# A helical minibinder against a Chromobacterium tail terminator

The binder covers a surface of the Chromobacterium tail terminator made of an alanine-rich helix, the loop region that follows it, and a neighboring patch of strand and loop. The target sequence shown may be a single domain of the protein. All structures and changes in binding described here come from computation, and none has been checked by experiment.

Target: MTPSDMEAALCAHLAQLTAYPIAWEDVTFTPDLARPYLRVDNLPAGSVAAGIGEDAMNRAAGIFQVMACTATGEGTGLAGQMADQVEALFRRGLALPASDGFVRVDKPPSRGRAIHTDTWSYLPISISYYGYCNP

Starting binder: SRLAYRLLQKQLANYVANVMKQHGASPEDVEAFKEELYGAFDNTGDMEEIRQILVKYADEFNFSPQERYMLKIFLSLLAKAKQ

Here is the predicted structure of the unmutated complex.
């Protein structure tokens, strides 16, 4: 399993929430103010050796950040509902299949402070994950 | 992993079925898709055959670029998990 496989597994799991369009990183996406959407920003935090020796696995970790994106000026209810669904989907203890291994969620999802622009409001949900990758 | 491979098959089937429903597919359409997809997994497990099935249903039900990208992601994970 590689860090790229881990990211793919997290994306595949988020995709099960088909109620909202999802803006994948570096995939063309045109927002529509009539359609709330999710945006993905994966933040790898690096890897450390998980044992002694040249063939020991590496423990790779990171933050899978999901933004609930809603039109500004309509209150926080819809973004909160979207965040509730994402948090329920990525509960602590989750194990996701990824090629020849599993990606694990080791903490409850964390909801950050909303960012309000003139047109879009963004509510971040941060998902702490780890897995064991080949050296 | 054989467990990872079976779980990914189920995740893919559920994903495509849900997207098909959102794009107007009937329950009969969804069952035909699942029968064809699982049939290919059980018979050959050939990733090119799986890809062709996915492209057929994505074209018929007008999957978006974001939805088609996810099909590529599932195929990559399945190919690696197979062996």
């Amino acid at each position: 399993m590689t860090p790229s496989d881990m990211e793919a597994a997290l994306c595949a799991h988020l995709a099960q929430l088909t109620a909202y369009p999802i803006a994948w990183e570096d995939v063309t996406f045109t927002p529509d103010l009539a359609r709330p959407y999710l945006r993905v920003d994966n933040l790898p935090a690096g890897s450390v050796a998980a044992g002694i020796g040249e063939d020991a696995m590496n423990r790779a970790a990171g933050i899978f950040q999901v933004m609930a994106c809603t039109a500004t000026g309509e209150g926080t209810g819809l973004a909160g509902q979207m965040a509730d669904q994402v948090e329920a989907l990525f509960r602590r203890g989750l194990a996701l299949p990824a090629s020849d291994g599993f990606v694990r969620v080791d903490k409850p999802p964390s909801r950050g402070r909303a960012i309000h622009t003139d047109t879009w409001s963004y509510l971040p949900i941060s998902i702490s994950y780890y897995g064991y990758c080949n050296p | 992993s054989r467990l990872a491979y079976r779980l990914l098959q189920k995740q893919l089937a559920n994903y495509v079925a849900n997207v098909m429903k959102q794009h107007g597919a009937s329950p009969e359409d969804v069952e035909a898709f699942k029968e064809e997809l699982y049939g290919a997994f059980d018979n050959t497990g050939d990733m090119e055959e799986i890809r062709q099935i996915l492209v057929k249903y994505a074209d018929e039900f007008n999957f978006s670029p974001q939805e088609r990208y996810m099909l590529k992601i599932f195929l990559s994970l399945l190919a690696k998990a197979k062996q």

The binder has 83 residues and meets the target with helices 1 and 4. Helix 1 runs from the target's Pro97 and Phe102 toward its Thr18. Helix 4 lies along the target helix, from Asp5 to Ala15, and reaches the loop residues Trp24, Val27, Thr28 and Phe29. Each candidate is made from the best design so far and compared with it, and substitutions always refer to the binder.

## The Pro97 patch and the target helix

The first candidate is p.Leu7Glu, in helix 1, where the leucine rests against the target's Pro97 and Phe102. Computed binding goes down. The glutamate only grazes Pro97, and both this position and the binder's Leu3 lose contact with Phe102. A carboxylate is probably a poor cover for these nonpolar rings, since it gives up water and finds no polar partner in return.

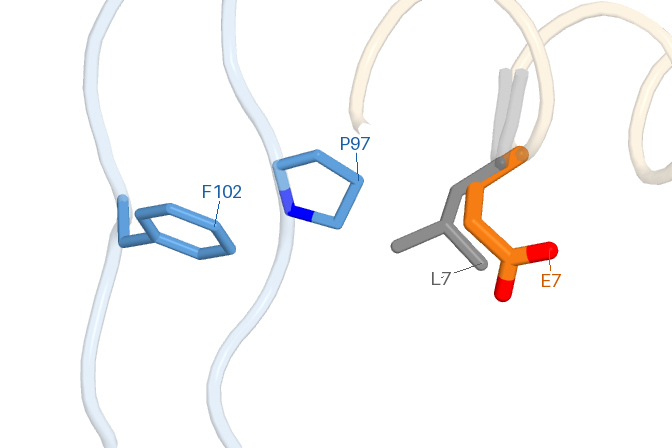
The p.Leu7Glu substitution beside Pro97 and Phe102, with the old side chain in gray, the new one in orange and target residues in blue. Each close-up shows one of several predicted models, with close polar atoms joined by dashes; a bond that most other predictions lack is treated as absent in the text.

Farther along helix 1, p.Tyr15Val replaces a ring that lies on the target's Ala15 and Thr18. The prediction is essentially unchanged, and the tyrosine stays. Valine keeps Ala15 and trades Thr18 for Gln16. In helix 4, the binder's Met70 loses the target's Cys11, Ala12 and Trp24, while Ile73 picks up Cys11 and Ala12. The interface seems able to redistribute its packing here at little cost.

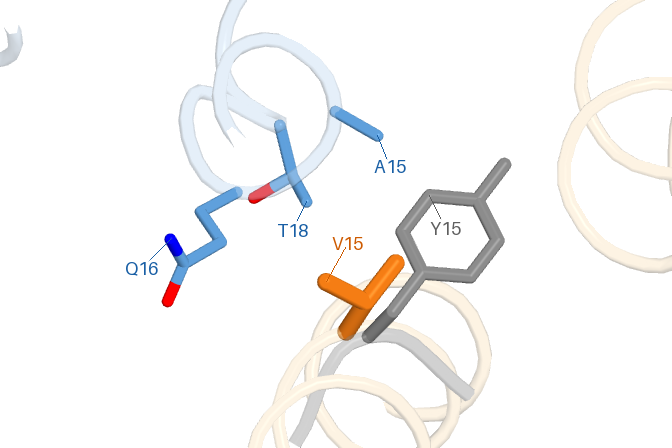
The p.Tyr15Val substitution with target residues Ala15, Gln16 and Thr18.

In helix 4, p.Ile73Ala shortens a side chain that sits against the target's Ala8. This candidate is a poorer predicted binder. The new alanine hardly reaches Ala8. Because the target offers only a methyl group here, the binder presumably has to supply the bulk that closes the gap.

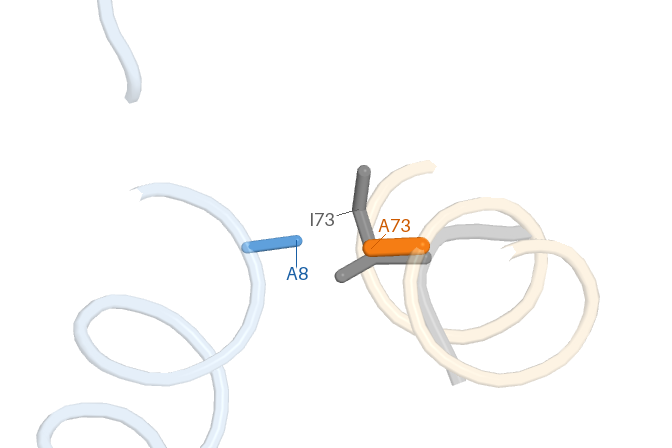
The p.Ile73Ala substitution opposite the target's Ala8.

Near the start of helix 1, p.Ala4Ile changes a residue that only brushes the target's Pro97, Ser99 and Gly101. It comes out ahead in the prediction and becomes the best design so far. Isoleucine settles against Pro97, Asp100, Gly101 and Phe102, probably filling space that alanine leaves open. The gain comes even though the binder's Leu3 leaves Phe102 and its Lys80 loses packing against the target's Asp5.

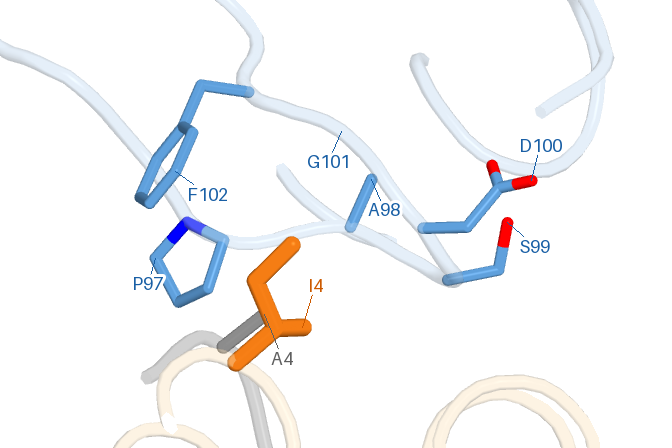
The p.Ala4Ile substitution beside the target segment from Pro97 to Phe102.

## Helix 2 and the loop from Thr18 to Phe29

With Ile4 in place, p.Ala40Val alters a helix 2 residue that has no lasting contact with the target. Computed binding holds level, and the substitution is not kept. Valine does not engage the target either, so its extra bulk adds nothing to the interface.

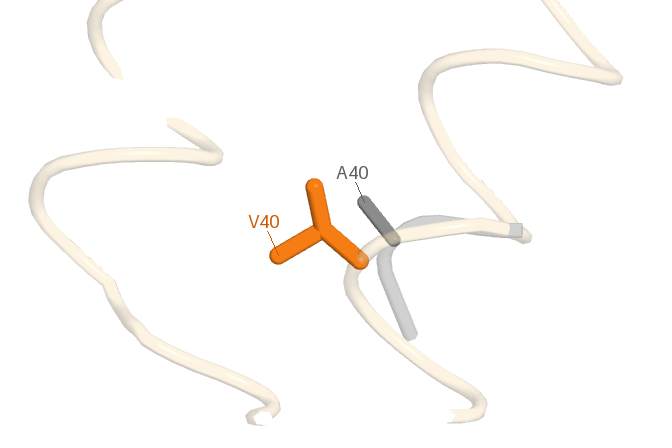
The p.Ala40Val substitution, with no target residue near enough to be drawn.

The next candidate is p.Gln11His + p.Gln66Leu. Gln11, in helix 1, skims the target's Ala12, His13, Gln16 and Pro97. Gln66, in helix 4, lies against Trp24 and Phe29, hydrogen-bonds through its own backbone to Trp24, and bonds to the backbone of Thr28. The result is a large predicted loss. His11 gains packing on Pro97, but Leu66 retains only Phe29. The binder's Gln22 also loses a hydrogen bond to Thr18, and Met70 loses Cys11. Leucine has no side-chain amide to pair with the loop backbone, which is a plausible cause, although the histidine may share the blame.

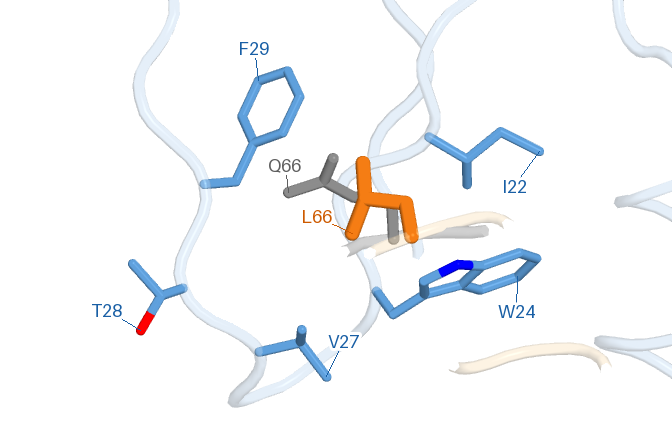
The p.Gln66Leu substitution with target residues Ile22, Trp24, Val27, Thr28 and Phe29.

Back in helix 2, p.Glu31Lys reverses the charge of a residue that makes no persistent target contact. The calculation shows no real preference, so glutamate remains. Lysine also stays clear of the target, suggesting that charge matters little this far from the interface.

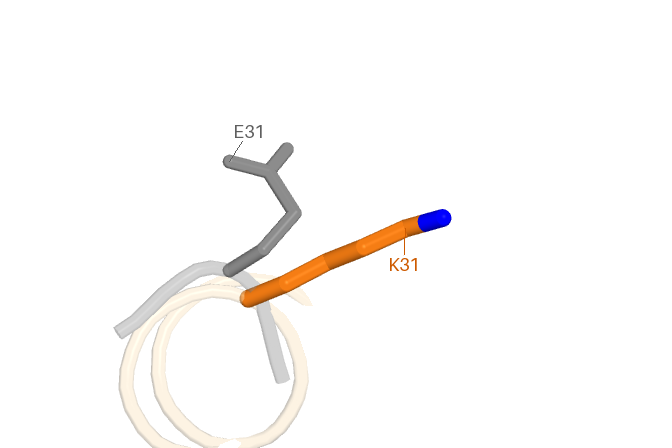
The p.Glu31Lys substitution, with no target residue within drawing range.

In helix 1, p.Gln22Tyr replaces a glutamine that touches the target's Thr18 and hydrogen-bonds to both its side chain and its backbone. Predicted binding is about the same, and the tyrosine is not carried forward. It abandons Thr18 to lie against the target's Arg35 and hydrogen-bond with it. One polar attachment appears to compensate for the other.

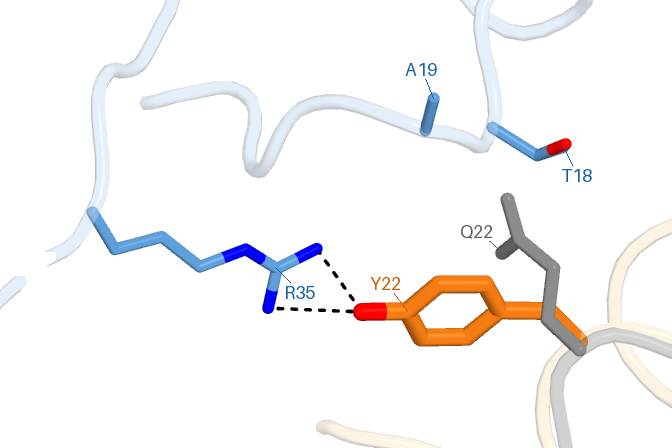
The p.Gln22Tyr substitution with target residues Thr18, Ala19 and Arg35.

The pair p.Asn18Leu + p.Tyr69Ile changes a helix 1 residue that just reaches the target's Thr18 and a helix 4 ring that leans on its Trp24 and Val27. This candidate falls far behind in the prediction. Leu18 remains marginal, near Gln16 and Thr18. Ile69 keeps Val27 but loses Trp24, and the backbone hydrogen bond from the binder's Gln66 to Trp24 disappears too. A short, branched side chain may be unable to brace the tryptophan as a ring does, though the two substitutions are not tested separately.

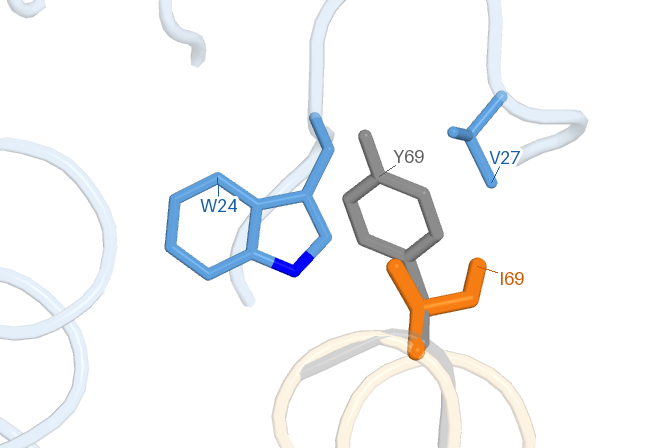
The p.Tyr69Ile substitution beside the target's Trp24 and Val27.

## Along helix 4 and back to Pro97

Position 73 returns with p.Ile73Leu, again replacing the isoleucine that meets the target's Ala8. This time the prediction hardly moves, and isoleucine is retained. Leucine touches both Ala8 and Cys11, and the binder's Lys80 regains its packing against Asp5. Taken with the alanine result, this suggests that nonpolar volume matters more here than the exact branching.

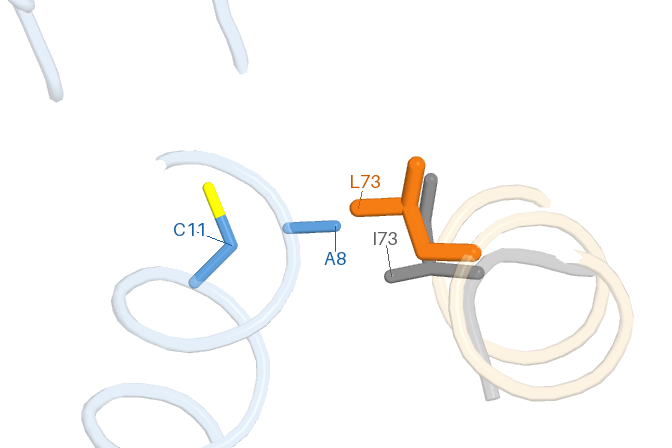
The p.Ile73Leu substitution with the target's Ala8 and Cys11.

In p.Ile50Val + p.Pro65Lys, one substitution falls in helix 3 and the other in helix 4, and neither original residue has a stable hold on the target. The calculation favors the pair, and both enter the best design so far. Val50 stays away from the interface, whereas Lys65 lies against the target's Val27 and hydrogen-bonds to Thr28. Lysine suits such a site, with a nonpolar stem for the valine and an amino group for the threonine. It is the likelier source of the gain, but an indirect effect of Val50 cannot be excluded.

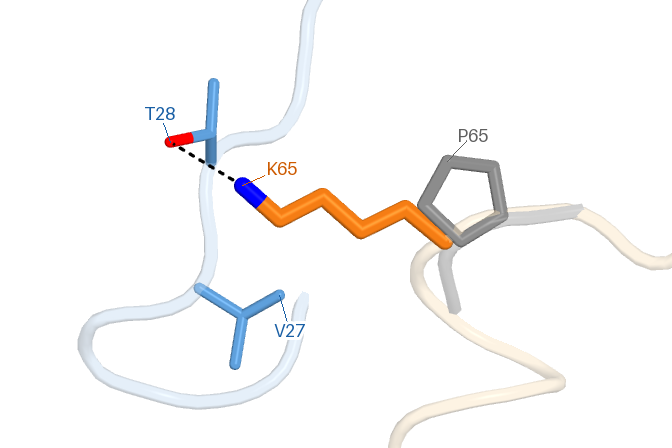
The p.Pro65Lys substitution beside the target's Val27 and Thr28.

Next, p.Lys65Glu + p.Phe74Ser replaces that lysine, with its contacts to Val27 and Thr28, along with a helix 4 phenylalanine that covers the target's Ala12. Computed binding drops. Glu65 makes only glancing contact with the loop, and Ser74 scarcely reaches Ala12. The binder's Leu77 gains the target's Ser99, evidently without making up the difference. Both changed sites loosen, so either or both could explain the loss.

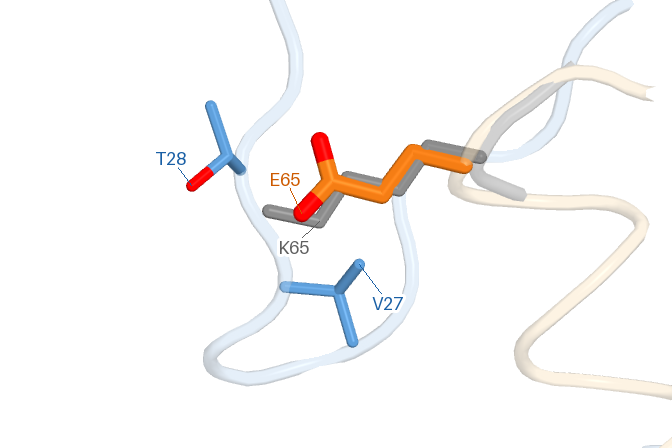
The p.Lys65Glu substitution with target residues Val27 and Thr28.

In helix 1, p.Leu8Glu changes another leucine that rests on the target's Pro97. It is disfavored by the calculation. Glutamate merely skirts Pro97, Ala98 and Ser99. The binder's Leu7 loses Phe102, while its Leu77 shifts from the target's Asp5 and Ala98 to Ala9. As at position 7, a charge seems to disturb nonpolar packing, and here the disturbance extends to helix 4.

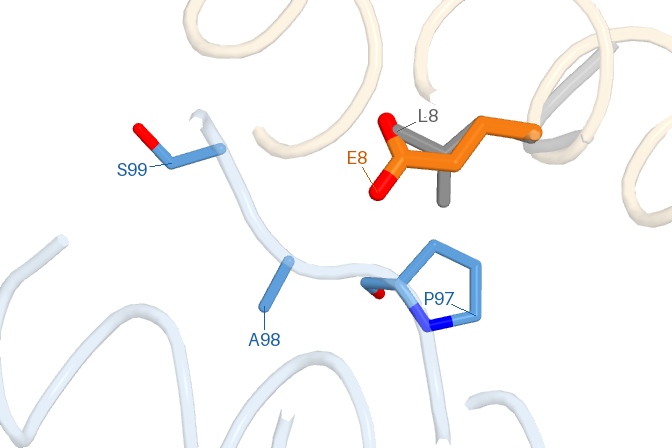
The p.Leu8Glu substitution near the target's Pro97, Ala98 and Ser99.

## Around Thr18 and Trp24

The candidate p.Gln22Asn + p.Met70Pro shortens the amide that touches and hydrogen-bonds to the target's Thr18. It also replaces a helix 4 methionine spread across Cys11, Ala12, Ala15 and Trp24. This is a better predicted binder, and both substitutions are carried forward. Asn22 preserves the hydrogen bonds to Thr18, though not the packing. Pro70 keeps only Ala15 and Trp24, and the binder's Gln66 loses its packing against Trp24 while retaining its hydrogen bonds. The contacts do not explain the gain. Less flexible side chains might help, but proline often strains a helix, and neither substitution can be credited alone.

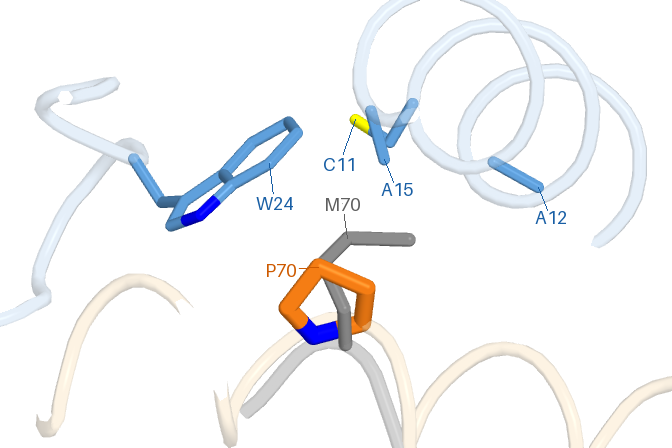
The p.Met70Pro substitution with target residues Cys11, Ala12, Ala15 and Trp24.

With p.Gln66Arg + p.Tyr69Phe, the binder exchanges the glutamine that bonds to Trp24 and Thr28 and touches Phe29, and drops the hydroxyl from the ring on Trp24 and Val27. The outcome is a predicted loss. Phe69 keeps the ring's contacts. Arg66 retains Phe29 and the backbone bond to Trp24 and reaches the target's Pro21, but it loses the Thr28 bond and brings a positive charge close to the target's Arg35. The binder's Asn22 and Lys65 also lose hydrogen bonds to Thr18 and Thr28, respectively. Repulsion and weakened hydrogen bonding are likely contributors.

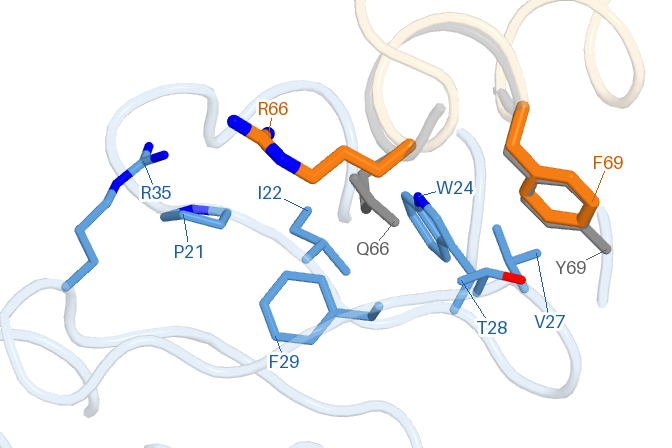
The p.Gln66Arg + p.Tyr69Phe substitutions with nearby target residues, including Pro21, Trp24, Val27, Thr28, Phe29 and Arg35.

The combination p.Gln66Arg + p.Tyr69Trp replaces the same two loop-contacting residues, now with a larger ring at position 69. It too comes out behind in the prediction. Trp69 adds the target's Cys11 to Trp24 and Val27, and the binder's Asn18 now meets Thr18. However, Arg66 again sits near Arg35 and lacks the Thr28 bond, Asn22 loses a bond to Thr18, and Lys65 releases both Val27 and Thr28. The shared arginine is the natural suspect, although both candidates also remove the tyrosine hydroxyl.

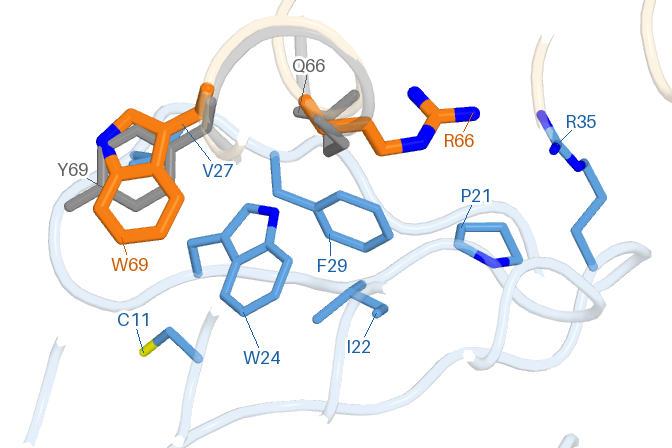
The p.Gln66Arg + p.Tyr69Trp substitutions with nearby target residues, including Cys11, Pro21, Trp24, Val27, Phe29 and Arg35.

## The assembled interface

The best design overall carries p.Ala4Ile + p.Gln22Asn + p.Ile50Val + p.Pro65Lys + p.Met70Pro. It is a much better predicted binder than the starting design, and its interface is modelled with confidence.

Final binder: SRLIYRLLQKQLANYVANVMKNHGASPEDVEAFKEELYGAFDNTGDMEEVRQILVKYADEFNFSKQERYPLKIFLSLLAKAKQ

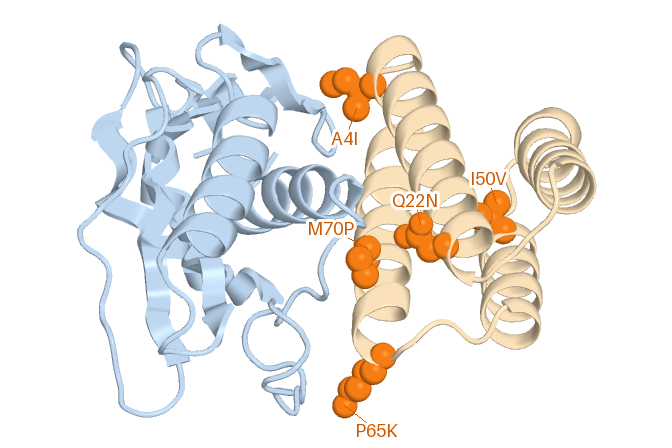
The final complex, with the target in pale blue, the binder in pale orange and side chains that differ from the start as orange spheres.

## What this target wants from a binder

Over the target's Pro97 and Phe102 patch, the predictions favor sizeable nonpolar side chains: isoleucine at binder position 4 and leucines at 7 and 8. Glutamate in place of either leucine is disfavored.

Along the target helix, they favor isoleucine or leucine over alanine at binder position 73. The best design also keeps Phe74 over the target's Ala12, Leu77 against Ala8, and a salt bridge from Lys80 to Asp5, though none of these is tested alone. Its Pro70, against Ala15 and Trp24, is supported only in combination with Asn22.

At the Trp24 loop, the favored arrangement mixes packing with hydrogen bonds, using the binder's Lys65, Gln66 and Tyr69. Every candidate that replaces one of them falls behind, always with a second substitution present. The cautious reading is to keep an amide at 66 and a ring at 69, and to avoid a positive charge near the target's Arg35.

Elsewhere the calculation is more tolerant. Binder position 15 accepts tyrosine or valine, position 22 can bond to either Thr18 or Arg35, and the changes tried in helix 2 leave predicted binding about where it was.